Engineer: This site mixes lysines and glutamates with exposed histidine and phenylalanine rings, so a binder has to satisfy polar groups while covering greasy ones. The target is an AraC-type arabinose-binding/dimerisation domain-containing protein from the Microgenomates group, possibly just one domain of it, and the minibinder has 94 residues.

Target: MKYKYSAKEAKKINKHGIDLTVYPTNIKSANVVYVSLEKGHFQEFLDKKSWYIYYIIEGKGTFFLNGEKVEVQPTDILAIPPKTRIHYFGKMKMVLTTTPAFNPKNEEHIRFINESEASSK

Starting binder: SEEETNKFITYLLNVIDEVPVDAKEGEYQVDEEKVIEDLKEVKVSKKTALEVEEYIDEYLEFMKKMGYLTETVFRIKLKLLELLVRMYELVLLQ

The predicted pose of the binder on its target:
Amino acid sequence: MKYKYSAKEAKKINKHGIDLTVYPTNIKSANVVYVSLEKGHFQEFLDKKSWYIYYIIEGKGTFFLNGEKVEVQPTDILAIPPKTRIHYFGKMKMVLTTTPAFNPKNEEHIRFINESEASSK
Amino acid sequence: SEEETNKFITYLLNVIDEVPVDAKEGEYQVDEEKVIEDLKEVKVSKKTALEVEEYIDEYLEFMKKMGYLTETVFRIKLKLLELLVRMYELVLLQ
Repeated sequence: MKYKYSAKEAKKINKHGIDLTVYPTNIKSANVVYVSLEKGHFQEFLDKKSWYIYYIIEGKGTFFLNGEKVEVQPTDILAIPPKTRIHYFGKMKMVLTTTPAFNPKNEEHIRFINESEASSK
Repeated sequence: SEEETNKFITYLLNVIDEVPVDAKEGEYQVDEEKVIEDLKEVKVSKKTALEVEEYIDEYLEFMKKMGYLTETVFRIKLKLLELLVRMYELVLLQ
């Protein structure tokens, strides 16, 4: 039984301005991702099925959740139900848990975020 | 419809977003049979598909300008976008 997954095993992608470290756990009930960003997530999106649970490790930022502005700081948790429009700005490091595990078929693109919108935050 | 257009955009972005930050030209491939099957469920016109291609192209250029994409990854993502839209055009001819 494999219990430990190191960052060197992880897939690293940049998605809409955020750096994701995606561990190959293959668990159906949940997926855990390390998230690092310097400025923002330049897409507004939603997930039709999964809760998005963000734990803020370091930094600070602002989430927009169905348009509601929510400021975050280290040790905060956001628990975001399915079908919530999400975008955010900040210089942050976070752990993201999706439950059930992220499935791209459940993701929906809403719009791209422009540079001027990110700068005003 | 706007719903069908958003489904197409989402699908294309999901494929493109999987390109690793350390990808090298010639090393990244998609499962073309899987893509064709997925694209058969898409219901947008050829005109709309070309508009979506331009929409995503402009976004990729923005991401490159902001420093989030290397020249290599940017080229891979652009080539992938073109391939996906061309495969959809072939599906429409069926």

Analyst: All the structures and outcomes here are computed predictions, untested by experiment. The binder's first helix lies along target K15, H16, P104 and H109, and the following loop meets the strand at target K12. Its third helix covers target F42 and F112.

Engineer: Does L12→I make the binder stickier?

Analyst: No, it is predicted to be about equally sticky. Neither side chain at this first-helix position makes steady contact with the target, so the starting design remains the parent sequence.

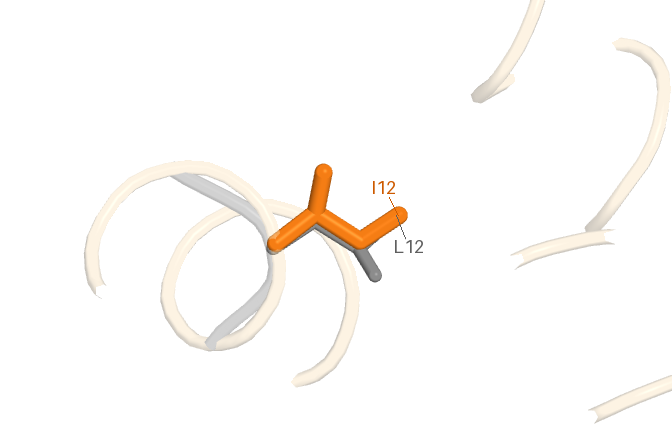
The L12→I swap has no target residue near enough to draw; close-ups show old side chains in gray, new ones in orange and target residues in blue. Only one of the repeated predictions is pictured each time, with dashes for its possible hydrogen bonds; only those that persist from model to model count as bonds in the text.

Engineer: How does N14→M + V21→S change affinity?

Analyst: The prediction leaves it about unchanged. Methionine still rests on target P104 but loses the hydrogen bond to its backbone. In the loop, serine trades valine's packing for a bond to the backbone of target N14, keeping the backbone pairing with target K12.

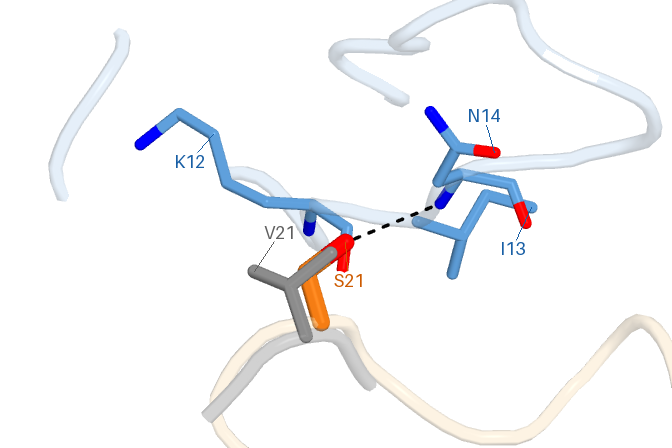
V21→S is shown with target K12, I13 and N14.

Engineer: Does the D17→Y variant hold on as well as before?

Analyst: No, it is predicted to hold on less well. The first-helix aspartate lies against target K15 and hydrogen-bonds to target H16. Tyrosine touches both, plus target N14, but loses that bond and the negative charge, which may suit the neighbouring lysine.

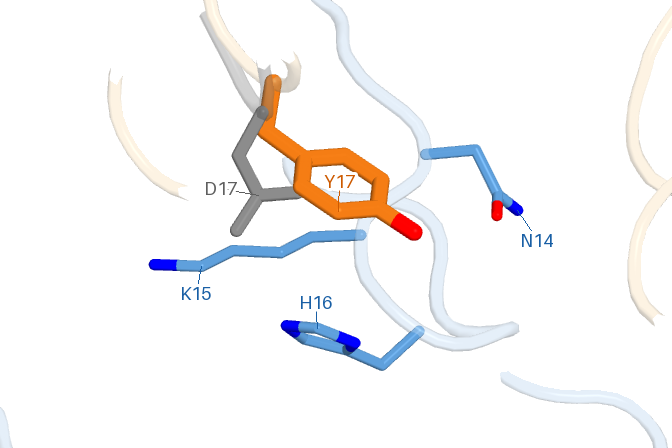
D17→Y is shown with target N14, K15 and H16.

Engineer: Does L13→A + M63→R lose affinity?

Analyst: No, computed affinity is preserved. Alanine gives up most of leucine's contact with target H16, H109 and F112. On the third helix, arginine leaves target F42 but hydrogen-bonds to target N14, so gains may offset losses.

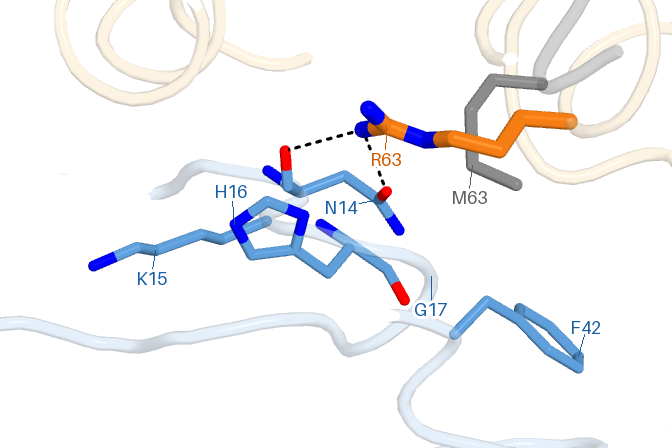
M63→R is shown with target N14, K15, H16, G17 and F42.

Engineer: Is the binder stickier with Y55→L?

Analyst: No, about equally sticky in the model. Leucine keeps this third-helix position against target F112 but cannot hydrogen-bond to target H109, suggesting that tyrosine's bond is dispensable.

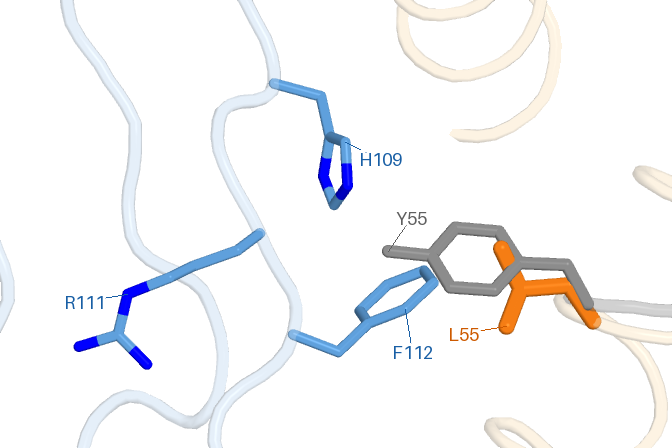
Y55→L is shown with target H109, R111 and F112.

Engineer: What does P20→S do to affinity?

Analyst: It is predicted to lower it sharply. This loop proline only grazes the target, yet with serine, neighbouring V21 loses its backbone pairing with target K12, and binder D17 its bond to target H16. Proline restricts backbone rotation, so it plausibly holds the loop in a shape that fits the strand.

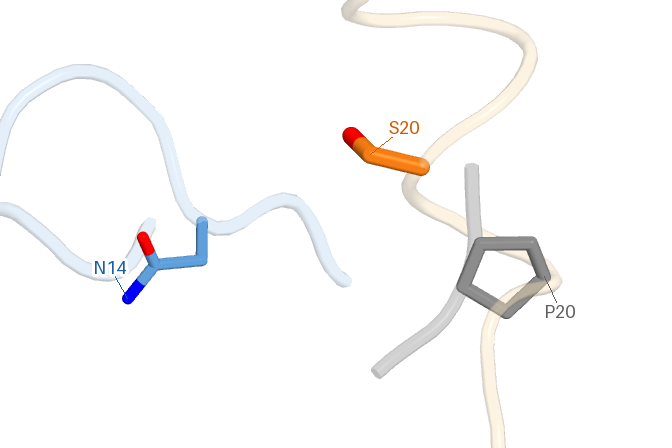
P20→S is shown with target N14, the old binder laid onto the new pose.

Engineer: Does the P20→Y variant keep its hold?

Analyst: No, its predicted hold is far weaker. No reliable pose emerges, so there are no new contacts to interpret. Both a small and a large replacement fare badly, which points to proline's backbone geometry more than its size.

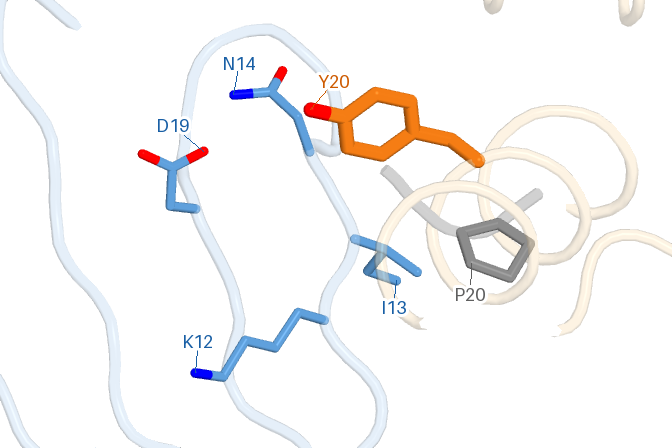
P20→Y is shown with target K12, I13, N14 and D19, the variant laid onto the earlier design's pose.

Engineer: Does N14→F cost affinity?

Analyst: No, predicted affinity is preserved. Like methionine, phenylalanine sits on target P104 without asparagine's hydrogen bond. Nonpolar contact with that ring seems an adequate substitute.

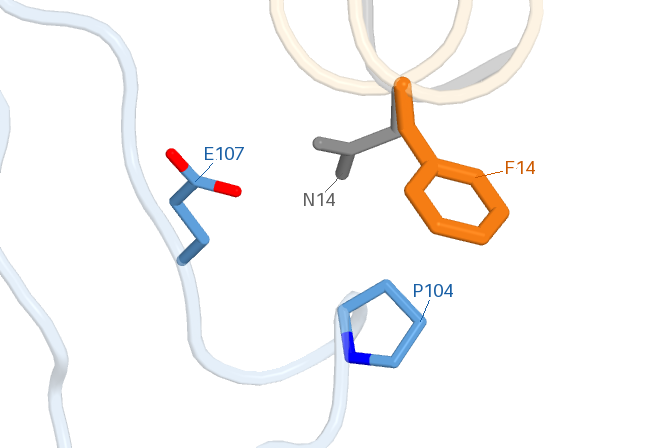
N14→F is shown with target P104 and E107.

Engineer: Does D17→P + E18→A make it stickier?

Analyst: No, it is modelled as less sticky. Proline drops the bond to target H16, and alanine replaces the salt bridge to target K11 with a backbone hydrogen bond. Two acids disappear beside target lysines, and proline may strain the helix end, but these effects cannot be separated.

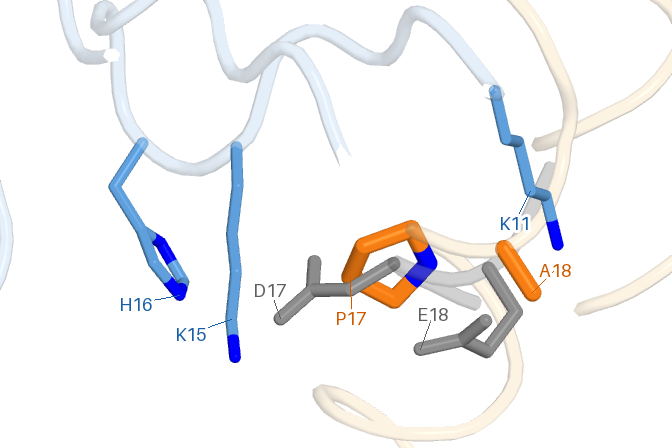
D17→P + E18→A is shown with target K11, K15 and H16.

Engineer: How does T10→L + Y55→L affect affinity?

Analyst: It lowers predicted affinity greatly. Leucine 10 lies against target E107, E108 and H109 but cannot make threonine's bond to the H109 backbone, and binder N14 leaves target P104. Leucine 55 again touches only target F112. Since Y55→L alone is neutral, the likely cause is a greasy side chain at position 10, where a hydroxyl fits.

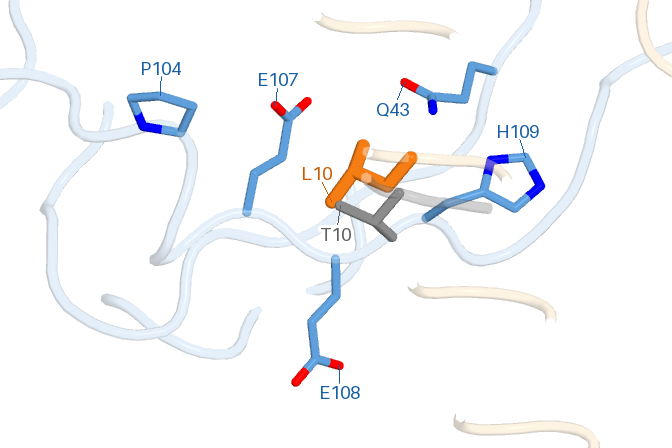
T10→L is shown with target Q43, P104, E107, E108 and H109.

Engineer: Does the F62→L variant hold on as well?

Analyst: Yes, just as well in the prediction. The third-helix ring's contacts with target F42 and E115 vanish, and leucine makes no steady ones. Binder M66 and Y59 pick up contacts with F42, perhaps compensating.

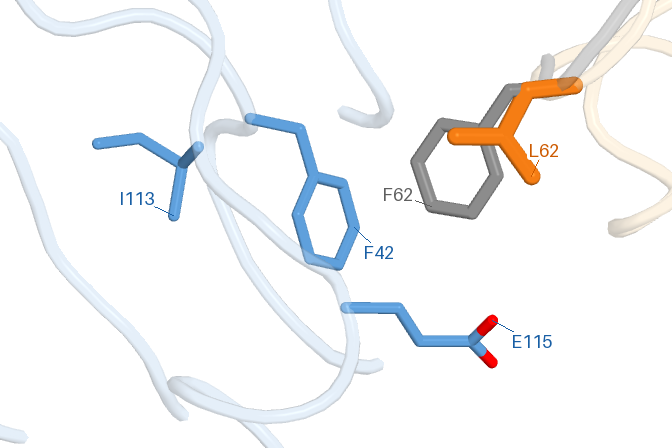
F62→L is shown with target F42, I113 and E115.

Engineer: Is affinity lost with L13→A + V21→H?

Analyst: Yes, a large loss is predicted. Alanine again gives up leucine's packing, while histidine only brushes the strand and loses the backbone pairing with target K12. L13→A is tolerated alongside M63→R, which casts suspicion on histidine, though arginine may have masked a cost there.

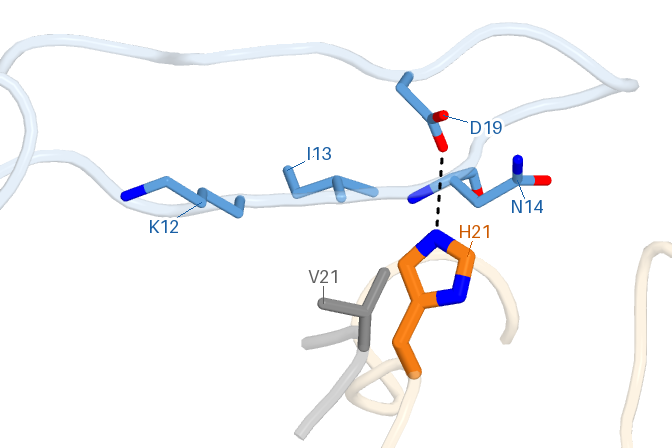
V21→H is shown with target K12, I13, N14 and D19.

Engineer: Does D17→E make the binder stickier?

Analyst: No, it is expected to be about as sticky. Glutamate lies against target K15 and H16 without aspartate's hydrogen bond. Set beside the tyrosine and proline designs, this suggests the charge matters more than that bond.

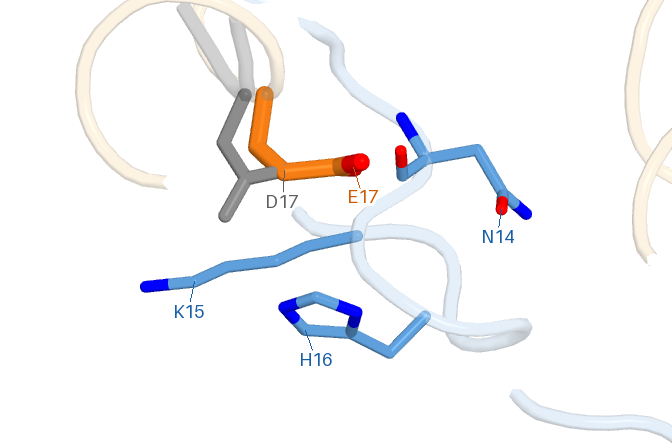
D17→E is shown with target N14, K15 and H16.

Engineer: How does E89→L change affinity?

Analyst: Computed affinity stays about level. This fourth-helix position has no steady target contact before or after the swap.

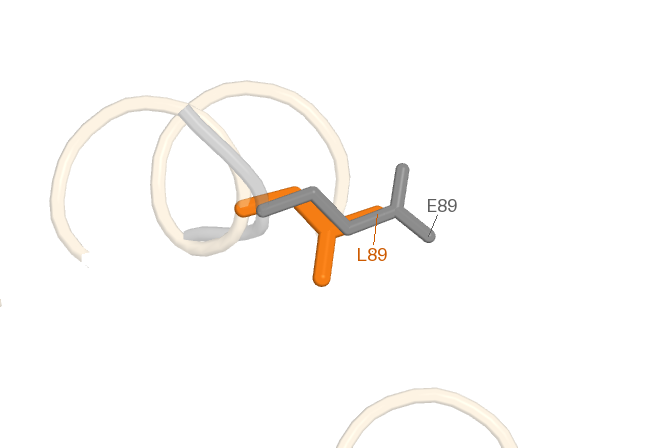
E89→L is shown, with no target residue near enough to draw.

Engineer: Does Y55→R hold on as well as the parent sequence?

Analyst: Yes, just as well by prediction. Arginine loses the bond to target H109 and scarcely reaches target F112, so even the packing here looks optional. The parent sequence is still the starting design.

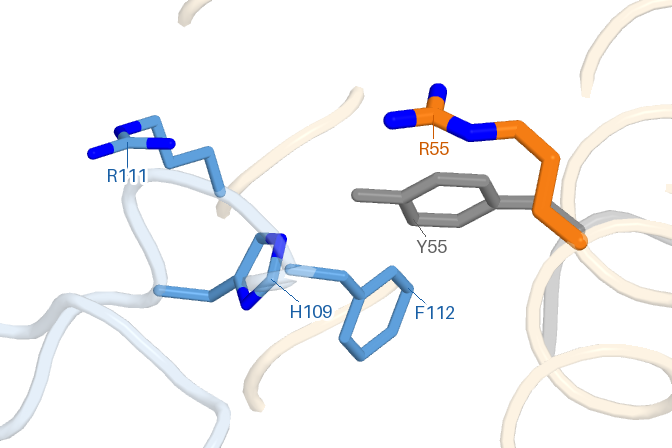
Y55→R is shown with target H109, R111 and F112.

Engineer: Does T10→S + Y68→F lose affinity?

Analyst: No, it gains predicted affinity and becomes the parent sequence. Serine keeps the bond to the backbone of target H109. Phenylalanine, in the loop after the third helix, stays on target G17 and F42 and adds K39. Shedding the ring's hydroxyl may allow a closer fit, but neither swap is tested alone. The gain comes despite binder D17 now sitting near the like charge of target E107.

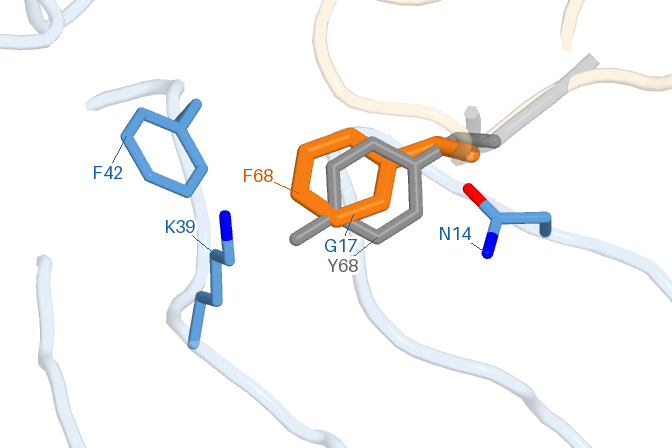
Y68→F is shown with target N14, G17, K39 and F42.

Engineer: Does Y59→H make that design stickier?

Analyst: Yes, it is predicted to be stickier, and the swap joins the parent sequence. Histidine keeps this third-helix position's hydrogen bond to target H16 and its packing on F42 and F112. It loses tyrosine's packing on H16 and a bond to the F42 backbone. A smaller polar ring may fit more comfortably, but the contacts alone don't explain the gain.

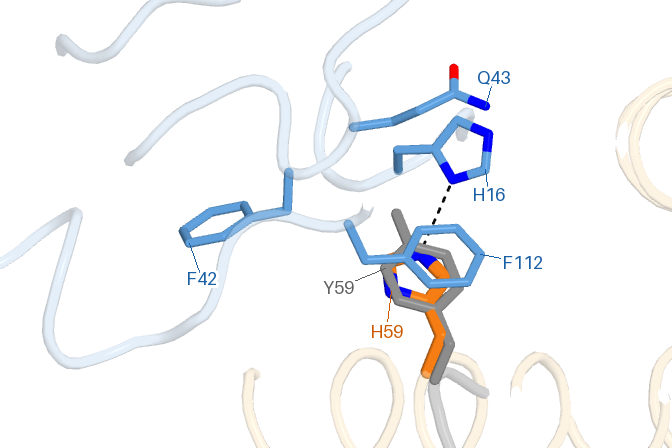
Y59→H is shown with target H16, F42, Q43 and F112.

Engineer: What does E18→H + V19→A do to affinity?

Analyst: The prediction lowers it, so both swaps are dropped. Histidine exchanges the salt bridge with target K11 for a backbone hydrogen bond, while loop position 19 only skims target I13 either way. Both designs that replace E18 fare worse, which suggests its charge matters, though each carries a second swap.

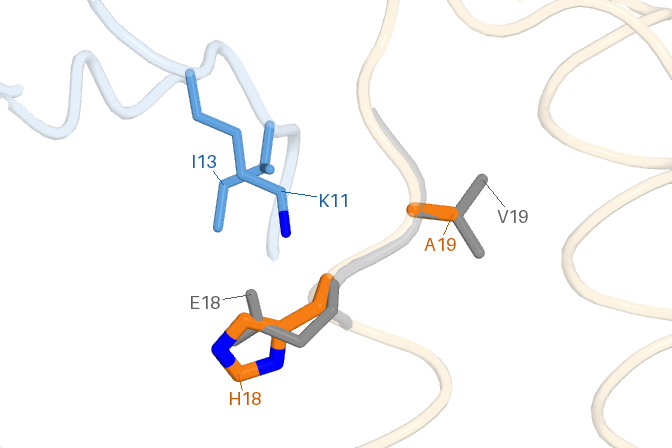
E18→H + V19→A is shown with target K11 and I13.

Engineer: Does the F62→N variant hold on as well as before?

Analyst: Yes, the modelled hold is just as good, and the parent sequence stands. Asparagine makes no steady contact, and binder K65 loses its salt bridge to target E115. As with leucine, binder M66 gains contact with target F42, possibly covering for the missing ring.

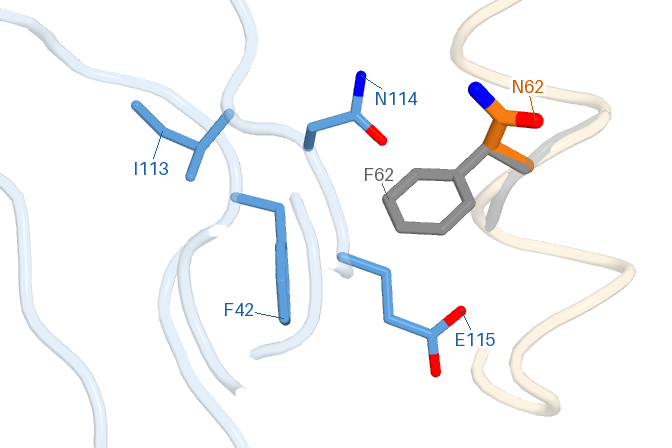
F62→N is shown with target F42, I113, N114 and E115.

Engineer: Which design is best overall?

Analyst: The one carrying T10→S + Y59→H + Y68→F. It is predicted to bind far better than the start, with a confidently modelled interface.

Final binder: SEEETNKFISYLLNVIDEVPVDAKEGEYQVDEEKVIEDLKEVKVSKKTALEVEEYIDEHLEFMKKMGFLTETVFRIKLKLLELLVRMYELVLLQ

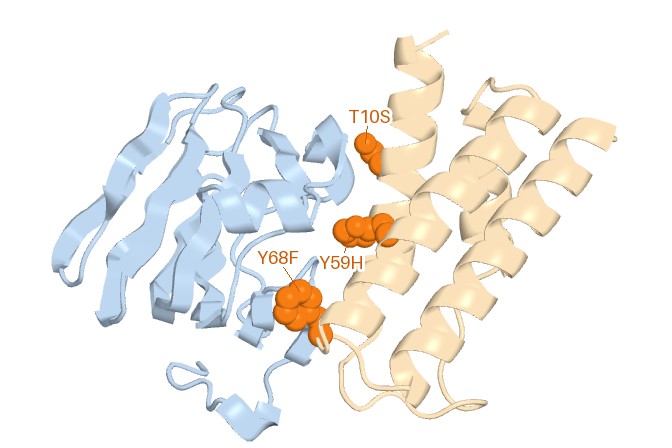
The whole final complex is shown with the target in pale blue, the binder in pale orange and the side chains that differ from the start as orange spheres.

Engineer: What does this target want from a binder?

Analyst: The predictions favor proline at binder position 20 and a compact residue at 21, preserving the backbone pairing with target K12. They favor a small hydroxyl side chain at 10 for the target H109 backbone, and acids at 17 and 18 beside target K15 and K11. Around target H16, F42 and F112, they favor histidine at 59, with phenylalanine at 68, whose benefit is seen only together with serine 10.

Binder positions 14, 55 and 62 touch the target but accept quite different side chains. The changes to avoid are replacing proline 20, removing the acids and, on the evidence of paired swaps, putting leucine at 10 or histidine at 21.